A tryptophan on a helix, set among leucines, phenylalanines and arginines, marked the largely hydrophobic site examined here on a bacterial polyketide cyclase. The binder was a nanobody, and both chains are numbered sequentially as shown. All structures and outcomes were computed rather than measured, with each sequence change judged from the predicted interface.

Target sequence: MKDQSSIQWPEHYHPQNCPVHVRNELDMAAQPERVWAWLVRAPLWPAWYVNSANLRILESAGTELKPGTRFRWKTFGVTITSTVLEYVPNERLAWDAKGLGVDAYHAWLLRPSANGCDVLTEETQHGWLARLGQLFLPNRMSKYHQIWLESLQDKALSGFPDSD

Starting binder: EVQLVESGGGLVQPGGSLTLSCAASGSTSGILGMAWYRQAPGKKRELVAGIAINGLTLYMDSVKGRFTISRDNAKNSVYLQMNSLRAEDTAVYYCAAVTLRGGALVFYWGQGTLVTVSS

The predicted pose of the binder on its target:
Amino acid sequence: MKDQSSIQWPEHYHPQNCPVHVRNELDMAAQPERVWAWLVRAPLWPAWYVNSANLRILESAGTELKPGTRFRWKTFGVTITSTVLEYVPNERLAWDAKGLGVDAYHAWLLRPSANGCDVLTEETQHGWLARLGQLFLPNRMSKYHQIWLESLQDKALSGFPDSD
Amino acid sequence: EVQLVESGGGLVQPGGSLTLSCAASGSTSGILGMAWYRQAPGKKRELVAGIAINGLTLYMDSVKGRFTISRDNAKNSVYLQMNSLRAEDTAVYYCAAVTLRGGALVFYWGQGTLVTVSS
Repeated sequence: MKDQSSIQWPEHYHPQNCPVHVRNELDMAAQPERVWAWLVRAPLWPAWYVNSANLRILESAGTELKPGTRFRWKTFGVTITSTVLEYVPNERLAWDAKGLGVDAYHAWLLRPSANGCDVLTEETQHGWLARLGQLFLPNRMSKYHQIWLESLQDKALSGFPDSD
Repeated sequence: EVQLVESGGGLVQPGGSLTLSCAASGSTSGILGMAWYRQAPGKKRELVAGIAINGLTLYMDSVKGRFTISRDNAKNSVYLQMNSLRAEDTAVYYCAAVTLRGGALVFYWGQGTLVTVSS
């Protein structure tokens, strides 16, 4: 029986198998549906999440992530291509990331809470860039992922994206 | 702006030793650490070893125990002591200085120095 309160890892990206693992969580004062709506609108991330840039969906003129979506973007100064590998509306989203020195998996779990929505995000990485980041700036990824969570809450509290 | 000058490359026999040097100049106060990379013909450039400003080190598995990275803080220089050299260590070796800008690692590269391991 799988624990519904935890990230479901592919074996290659399980924290036991990766030199880098970060975990961040925030209990947001917004409902899961609103948090989800902002999260899946990846082309909008550069407008509100400081550590994202040049994001585009590759095979379509799409405006949000869907199962199997491939998207290219810049984060931590590195251009990566990501593929959505887990997608359960309002509950679970995960993608891999491939780039120069980057081999990562990033997962999100949204759960209803008394305050609104408890959001867990975790990332694991292989690769030499991840090892250098850990060497030079051991807390950097966790810091920016917490900024991402806080920024996501701010957007979720402001309403739905394109809610007219 | 960081400028990097490598030296110490050359021809060496298998089992031999070389010391590579890299001196950083210019705007060096923001350097978080320095690293050596190498690129063999037809291969991708790969990390060999790194050293953070606090002295912590990182090595690729194939060089661990044979190569030692060190630094001279006063000279903003990094050294790579290469022992027990093998033919597969033949490559152009690049020095890199790593800084942080806007939350991103930014790399400055030297021109490279050739190491040839051949009998």

In the starting model, the binder's framework residues Tyr37 and Leu47 lay against that tryptophan, target Trp128. Residues from all three binding loops, CDR1, CDR2 and CDR3, gathered around target Phe136.

Lysine in place of Phe107, in the binder's CDR3, made the modelled interaction weaker. The phenyl ring had rested on target Leu129 and Leu132, whereas the variant could not be placed reliably. A charged amine was probably a poor partner for those two leucines.

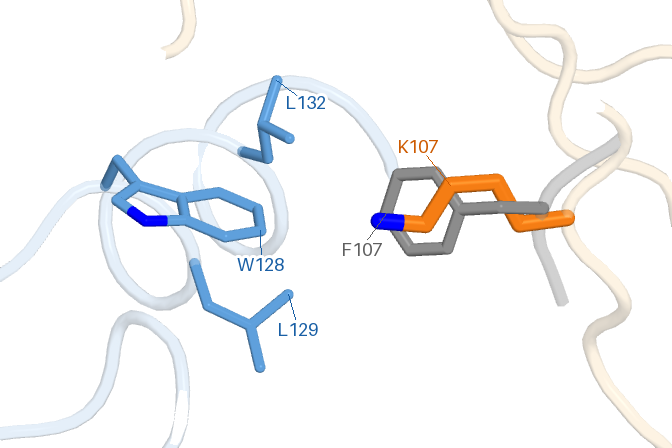
Lysine in place of binder Phe107, overlaid on the earlier pose, with the old side chain gray, the new one orange and target Trp128, Leu129 and Leu132 blue. Only one of the repeated predictions is pictured each time, with dashes for its possible hydrogen bonds; the text goes by what most predictions agree on, which may be fewer bonds.

Serine in place of Phe107 also weakened the modelled interaction and left the binding geometry uncertain. Since serine is small and uncharged, the two variants together pointed to the loss of hydrophobic cover as the likely shared cost. Phe107 was retained.

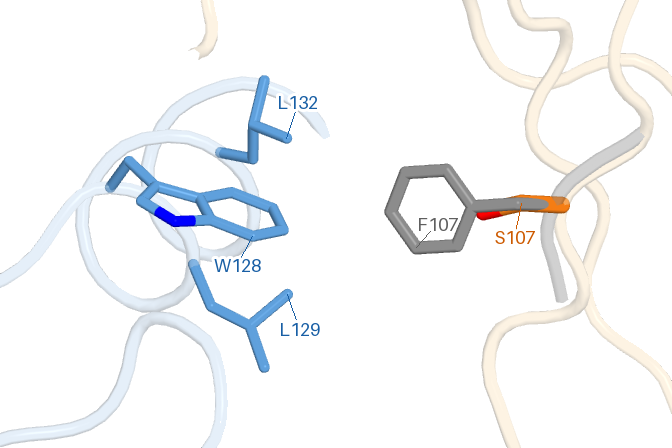
Serine in place of binder Phe107, overlaid on the earlier pose beside target Trp128, Leu129 and Leu132.

With isoleucine in place of Gly50, in CDR2, the modelled interaction became weaker. The glycine had only grazed target Leu135, and the variant gave no dependable structure. There may have been too little room for a branched side chain, and the starting binder remained the best design so far.

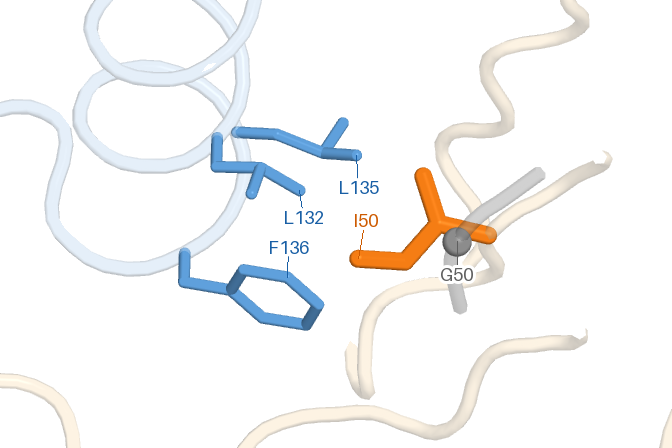
Isoleucine in place of binder Gly50, with target Leu132, Leu135 and Phe136.

Phenylalanine in place of Leu105, in CDR3, made the modelled interaction much stronger. The leucine had scarcely reached the target, but the phenylalanine packed against target Val78, Leu129 and Leu132 and formed a backbone-to-backbone hydrogen bond with target Phe76. The larger ring plausibly bridged the space between strand and helix.

The whole binder also shifted, bringing its Ala35 onto target Trp128 and its Tyr37 onto target Leu100. Such gains apparently outweighed contacts lost by binder Leu32, Leu47 and Ala52, as well as the approach of binder Lys44 to the similarly charged target Arg70. The replacement was carried forward.

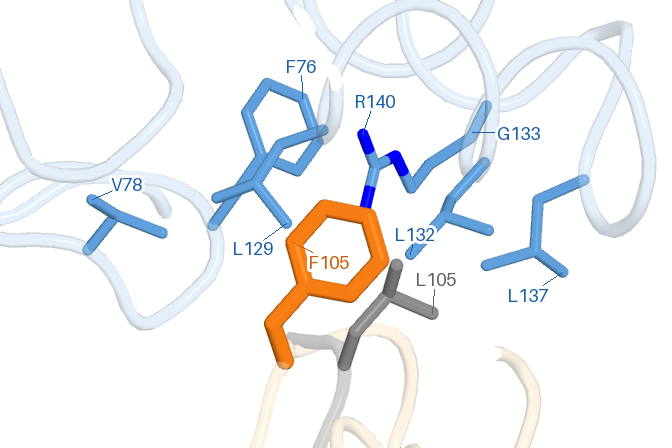
Phenylalanine in place of binder Leu105, with target residues including Phe76, Val78, Leu129 and Leu132.

Tryptophan in place of Leu32, in CDR1, gave a weaker modelled interaction than the best design so far. Both side chains lay against target Phe136. Elsewhere, binder Ala104 reached target Phe76, while binder Val98 left target Trp128. The bulky indole found no new partner and may have disturbed the neighbouring fit.

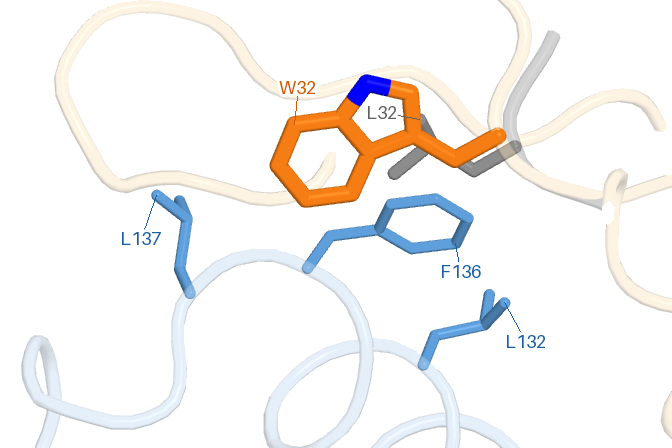
Tryptophan in place of binder Leu32, with target Leu132, Phe136 and Leu137.

Lysine in place of Ala35, also in CDR1, weakened the modelled interaction greatly. The alanine's methyl group had sat against target Trp128, and the variant had no reliable placement. A long, charged side chain probably could not be accommodated so close to that ring.

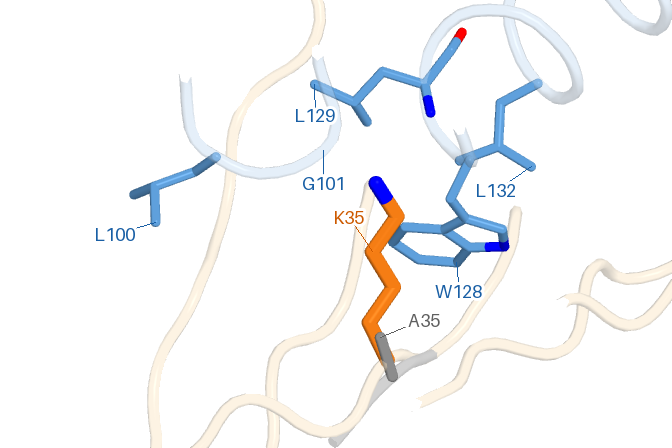
Lysine in place of binder Ala35, overlaid on the earlier pose near target Leu100, Trp128 and Leu129.

For lysine in place of Leu58, in CDR2, the modelled interaction was weaker. Leucine had touched target Gly127 and Trp128, but lysine kept only the latter, and binder Leu32 and Arg45 lost their packing on target Phe136 and Leu100, respectively. A positive charge may have been unwelcome near target Arg131.

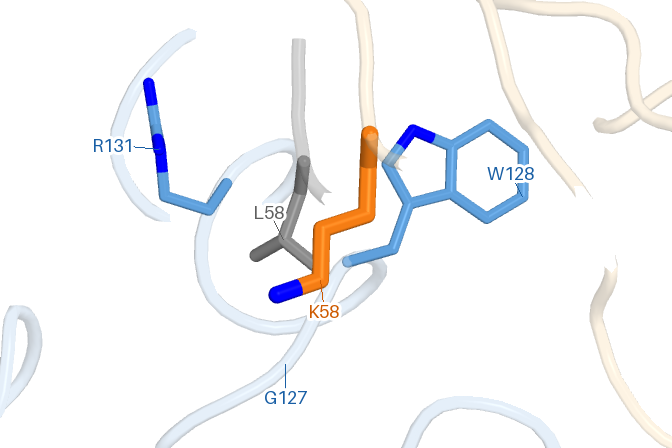
Lysine in place of binder Leu58, with target Gly127, Trp128 and Arg131.

Threonine in place of Asn54, in CDR2, left the modelled interaction much weaker. The asparagine had rested against target Leu135, and no trustworthy arrangement emerged for the variant. That contact alone did not explain so large an effect, although the branched threonine may have strained a turn that suited asparagine.

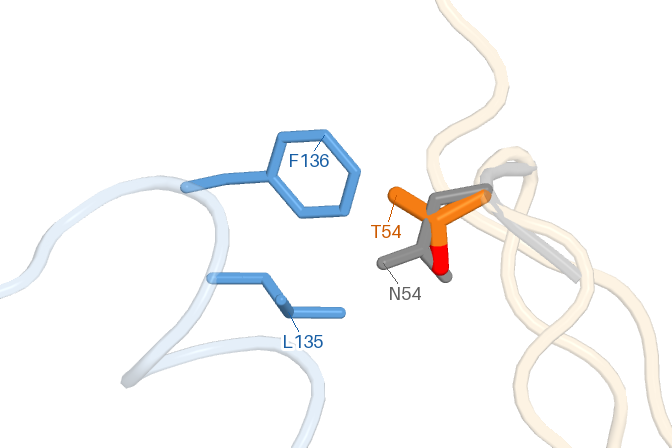
Threonine in place of binder Asn54, overlaid on the earlier pose beside target Leu135 and Phe136.

With glutamate in place of Leu58, the modelled interaction grew stronger. The new side chain still lay against target Trp128 and added a salt bridge to target Arg131. Binder Ala104 gained contact with target Phe76, while binder Phe105 lost target Leu132. Because lysine at the same position had done the opposite to the ranking, charge complementarity was the likely cause. Glu58 joined Phe105 in the best design so far.

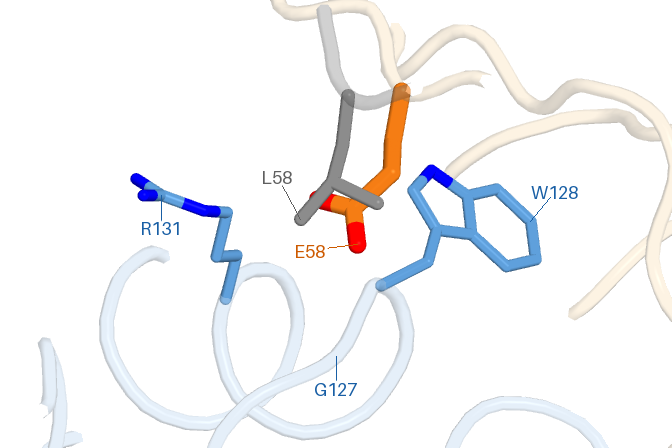
Glutamate in place of binder Leu58, with target Gly127, Trp128 and Arg131.

Valine in place of Leu32 left the modelled interaction about the same and was not adopted. It preserved the contact with target Phe136 and added one with target Leu132. Taken with the tryptophan variant, this suggested that a modest aliphatic side chain was sufficient here.

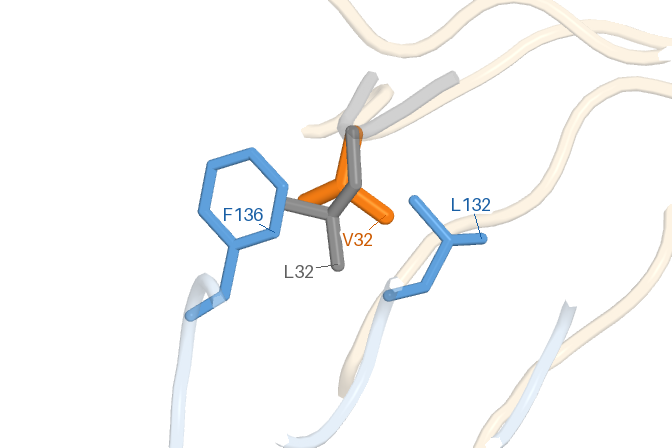
Valine in place of binder Leu32, with target Leu132 and Phe136.

Leucine in place of Gly103, in CDR3, made no appreciable difference to the modelled interaction. Where glycine had only skimmed the surface, leucine lay against target Leu137, Arg140 and Tyr144, and its backbone formed a hydrogen bond to that arginine. The contacts did not explain why these additions brought no benefit, and the leucine was not kept.

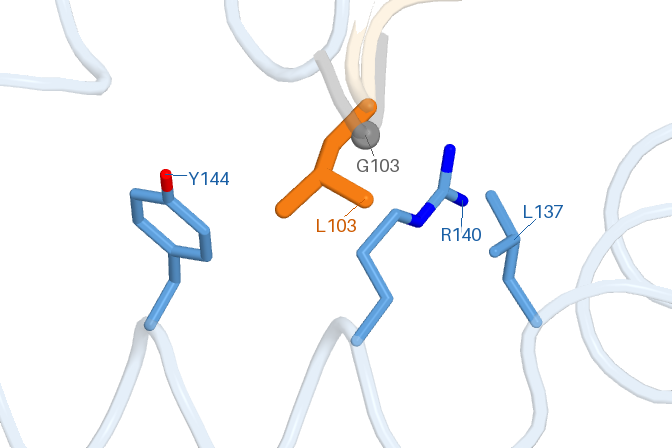
Leucine in place of binder Gly103, with target Leu137, Arg140 and Tyr144.

Arginine in place of Leu56, in CDR2, produced a far weaker modelled interaction. The leucine had lain along target Arg131, whereas the arginine touched target Pro138 and hydrogen-bonded to the backbone of target Leu135. The binder moved, gaining contacts around target Phe136 but pulling its Tyr37 off target Leu100 and its Leu47 off target Trp128. Repulsion from target Arg131 may have driven the shift.

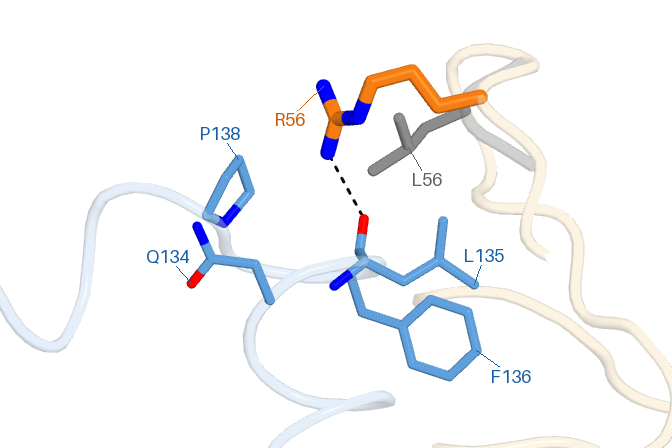
Arginine in place of binder Leu56, with the earlier binder overlaid on the new pose near target Gln134, Leu135, Phe136 and Pro138.

With proline in place of Phe105, the modelled interaction weakened sharply. The phenylalanine had been packing against target Val78, Leu129 and Arg140, and the variant could not be positioned with confidence. Proline lacks both an aromatic ring and a backbone amide hydrogen, so it probably compromised this packing and the hydrogen bond to target Phe76 together.

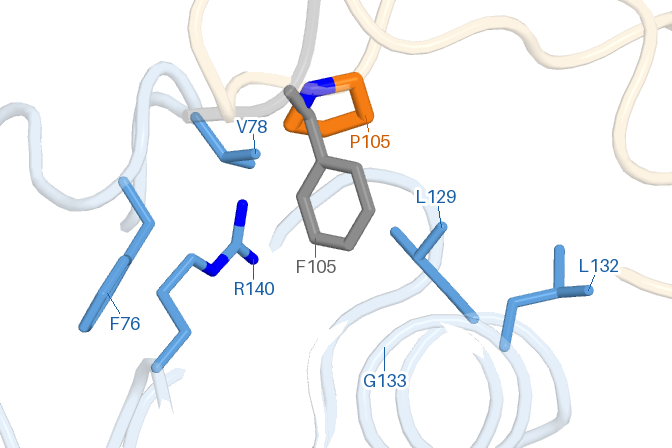
Proline in place of binder Phe105, with target residues including Phe76, Val78, Leu129 and Arg140.

Methionine in place of Val98, in CDR3, left the modelled interaction essentially unchanged. Valine had touched target Leu132, and the longer methionine reached target Trp128 as well. Either hydrophobic side chain appeared adequate, and valine stayed.

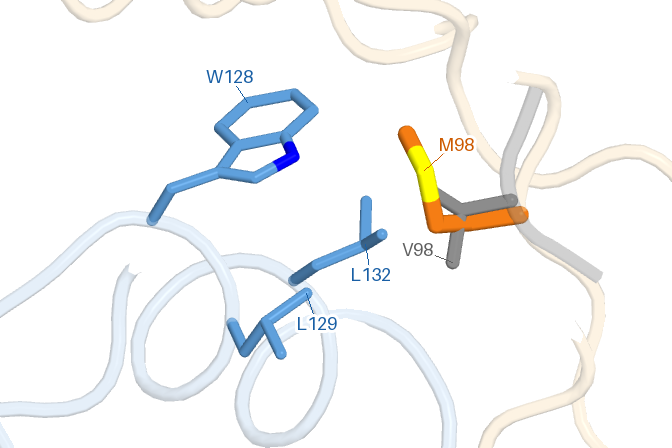
Methionine in place of binder Val98, with target Trp128, Leu129 and Leu132.

With glutamine in place of Ala104, in CDR3, the modelled interaction held steady. Glutamine kept the packing on target Phe76 and added hydrogen bonds to target Asn51 and to the backbone of target Phe76 and Gly77. These may only have repaid the cost of taking a flexible, polar side chain out of water, and alanine was retained.

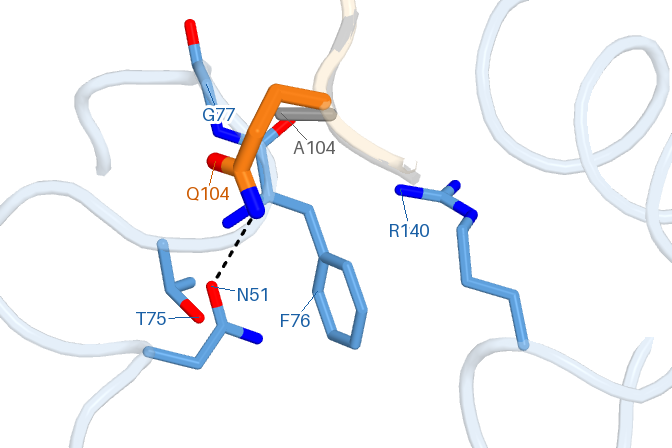
Glutamine in place of binder Ala104, with target residues including Asn51, Phe76 and Gly77.

Alanine in place of Gly103 made the modelled interaction stronger and was kept. Glycine's glancing contacts gave way to packing against target Phe76, Arg140 and Tyr144, with a hydrogen bond from the binder's backbone to that arginine. Leucine had formed the same bond without benefit, so the bond alone was an unlikely explanation. A methyl group may have steadied the loop and fitted beside target Phe76 without the cost of accommodating a larger side chain.

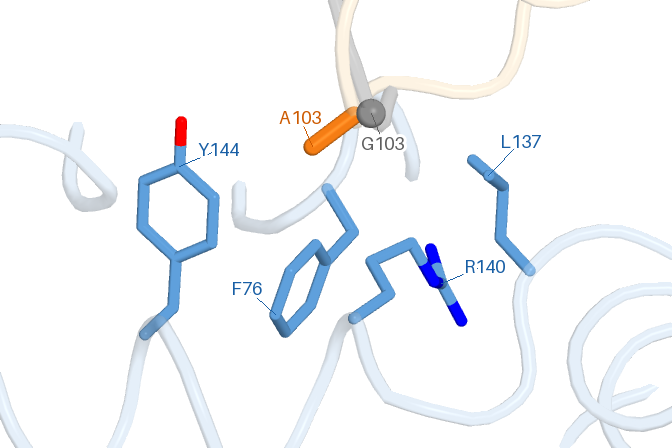
Alanine in place of binder Gly103, with target Phe76, Leu137, Arg140 and Tyr144.

The best design overall combined Glu58, Ala103 and Phe105. Its interface was predicted with confidence, and its modelled interaction was much stronger than that of the starting binder.

Final binder: EVQLVESGGGLVQPGGSLTLSCAASGSTSGILGMAWYRQAPGKKRELVAGIAINGLTEYMDSVKGRFTISRDNAKNSVYLQMNSLRAEDTAVYYCAAVTLRGAAFVFYWGQGTLVTVSS

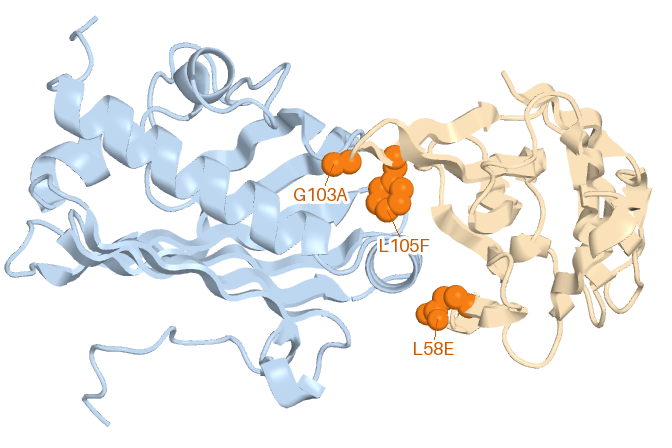
The final complex, with the target pale blue, the binder pale orange and the side chains that differ from the start as orange spheres.

Against this target, the predictions favored a binder that covered the hydrophobic helix face and reached the neighbouring loops. In CDR3, that meant phenylalanines at binder positions 105 and 107 against target Leu129, with the backbone at 105 able to bond to target Phe76. Alanine was preferred to glycine or leucine at binder position 103. Around target Trp128, the favored binder kept a small Ala35 and hydrophobic residues at 47 and 98, and placed glutamate at 58 to pair with target Arg131. Leucine or valine at binder position 32 suited target Phe136.

The predictions disfavored positive charge at binder positions 35, 56, 58 and 107, added bulk at 32 and 50, threonine at 54, proline at 105 and serine at 107. Extra contacts alone, as with methionine at 98 or glutamine at 104, did not ensure stronger predicted binding.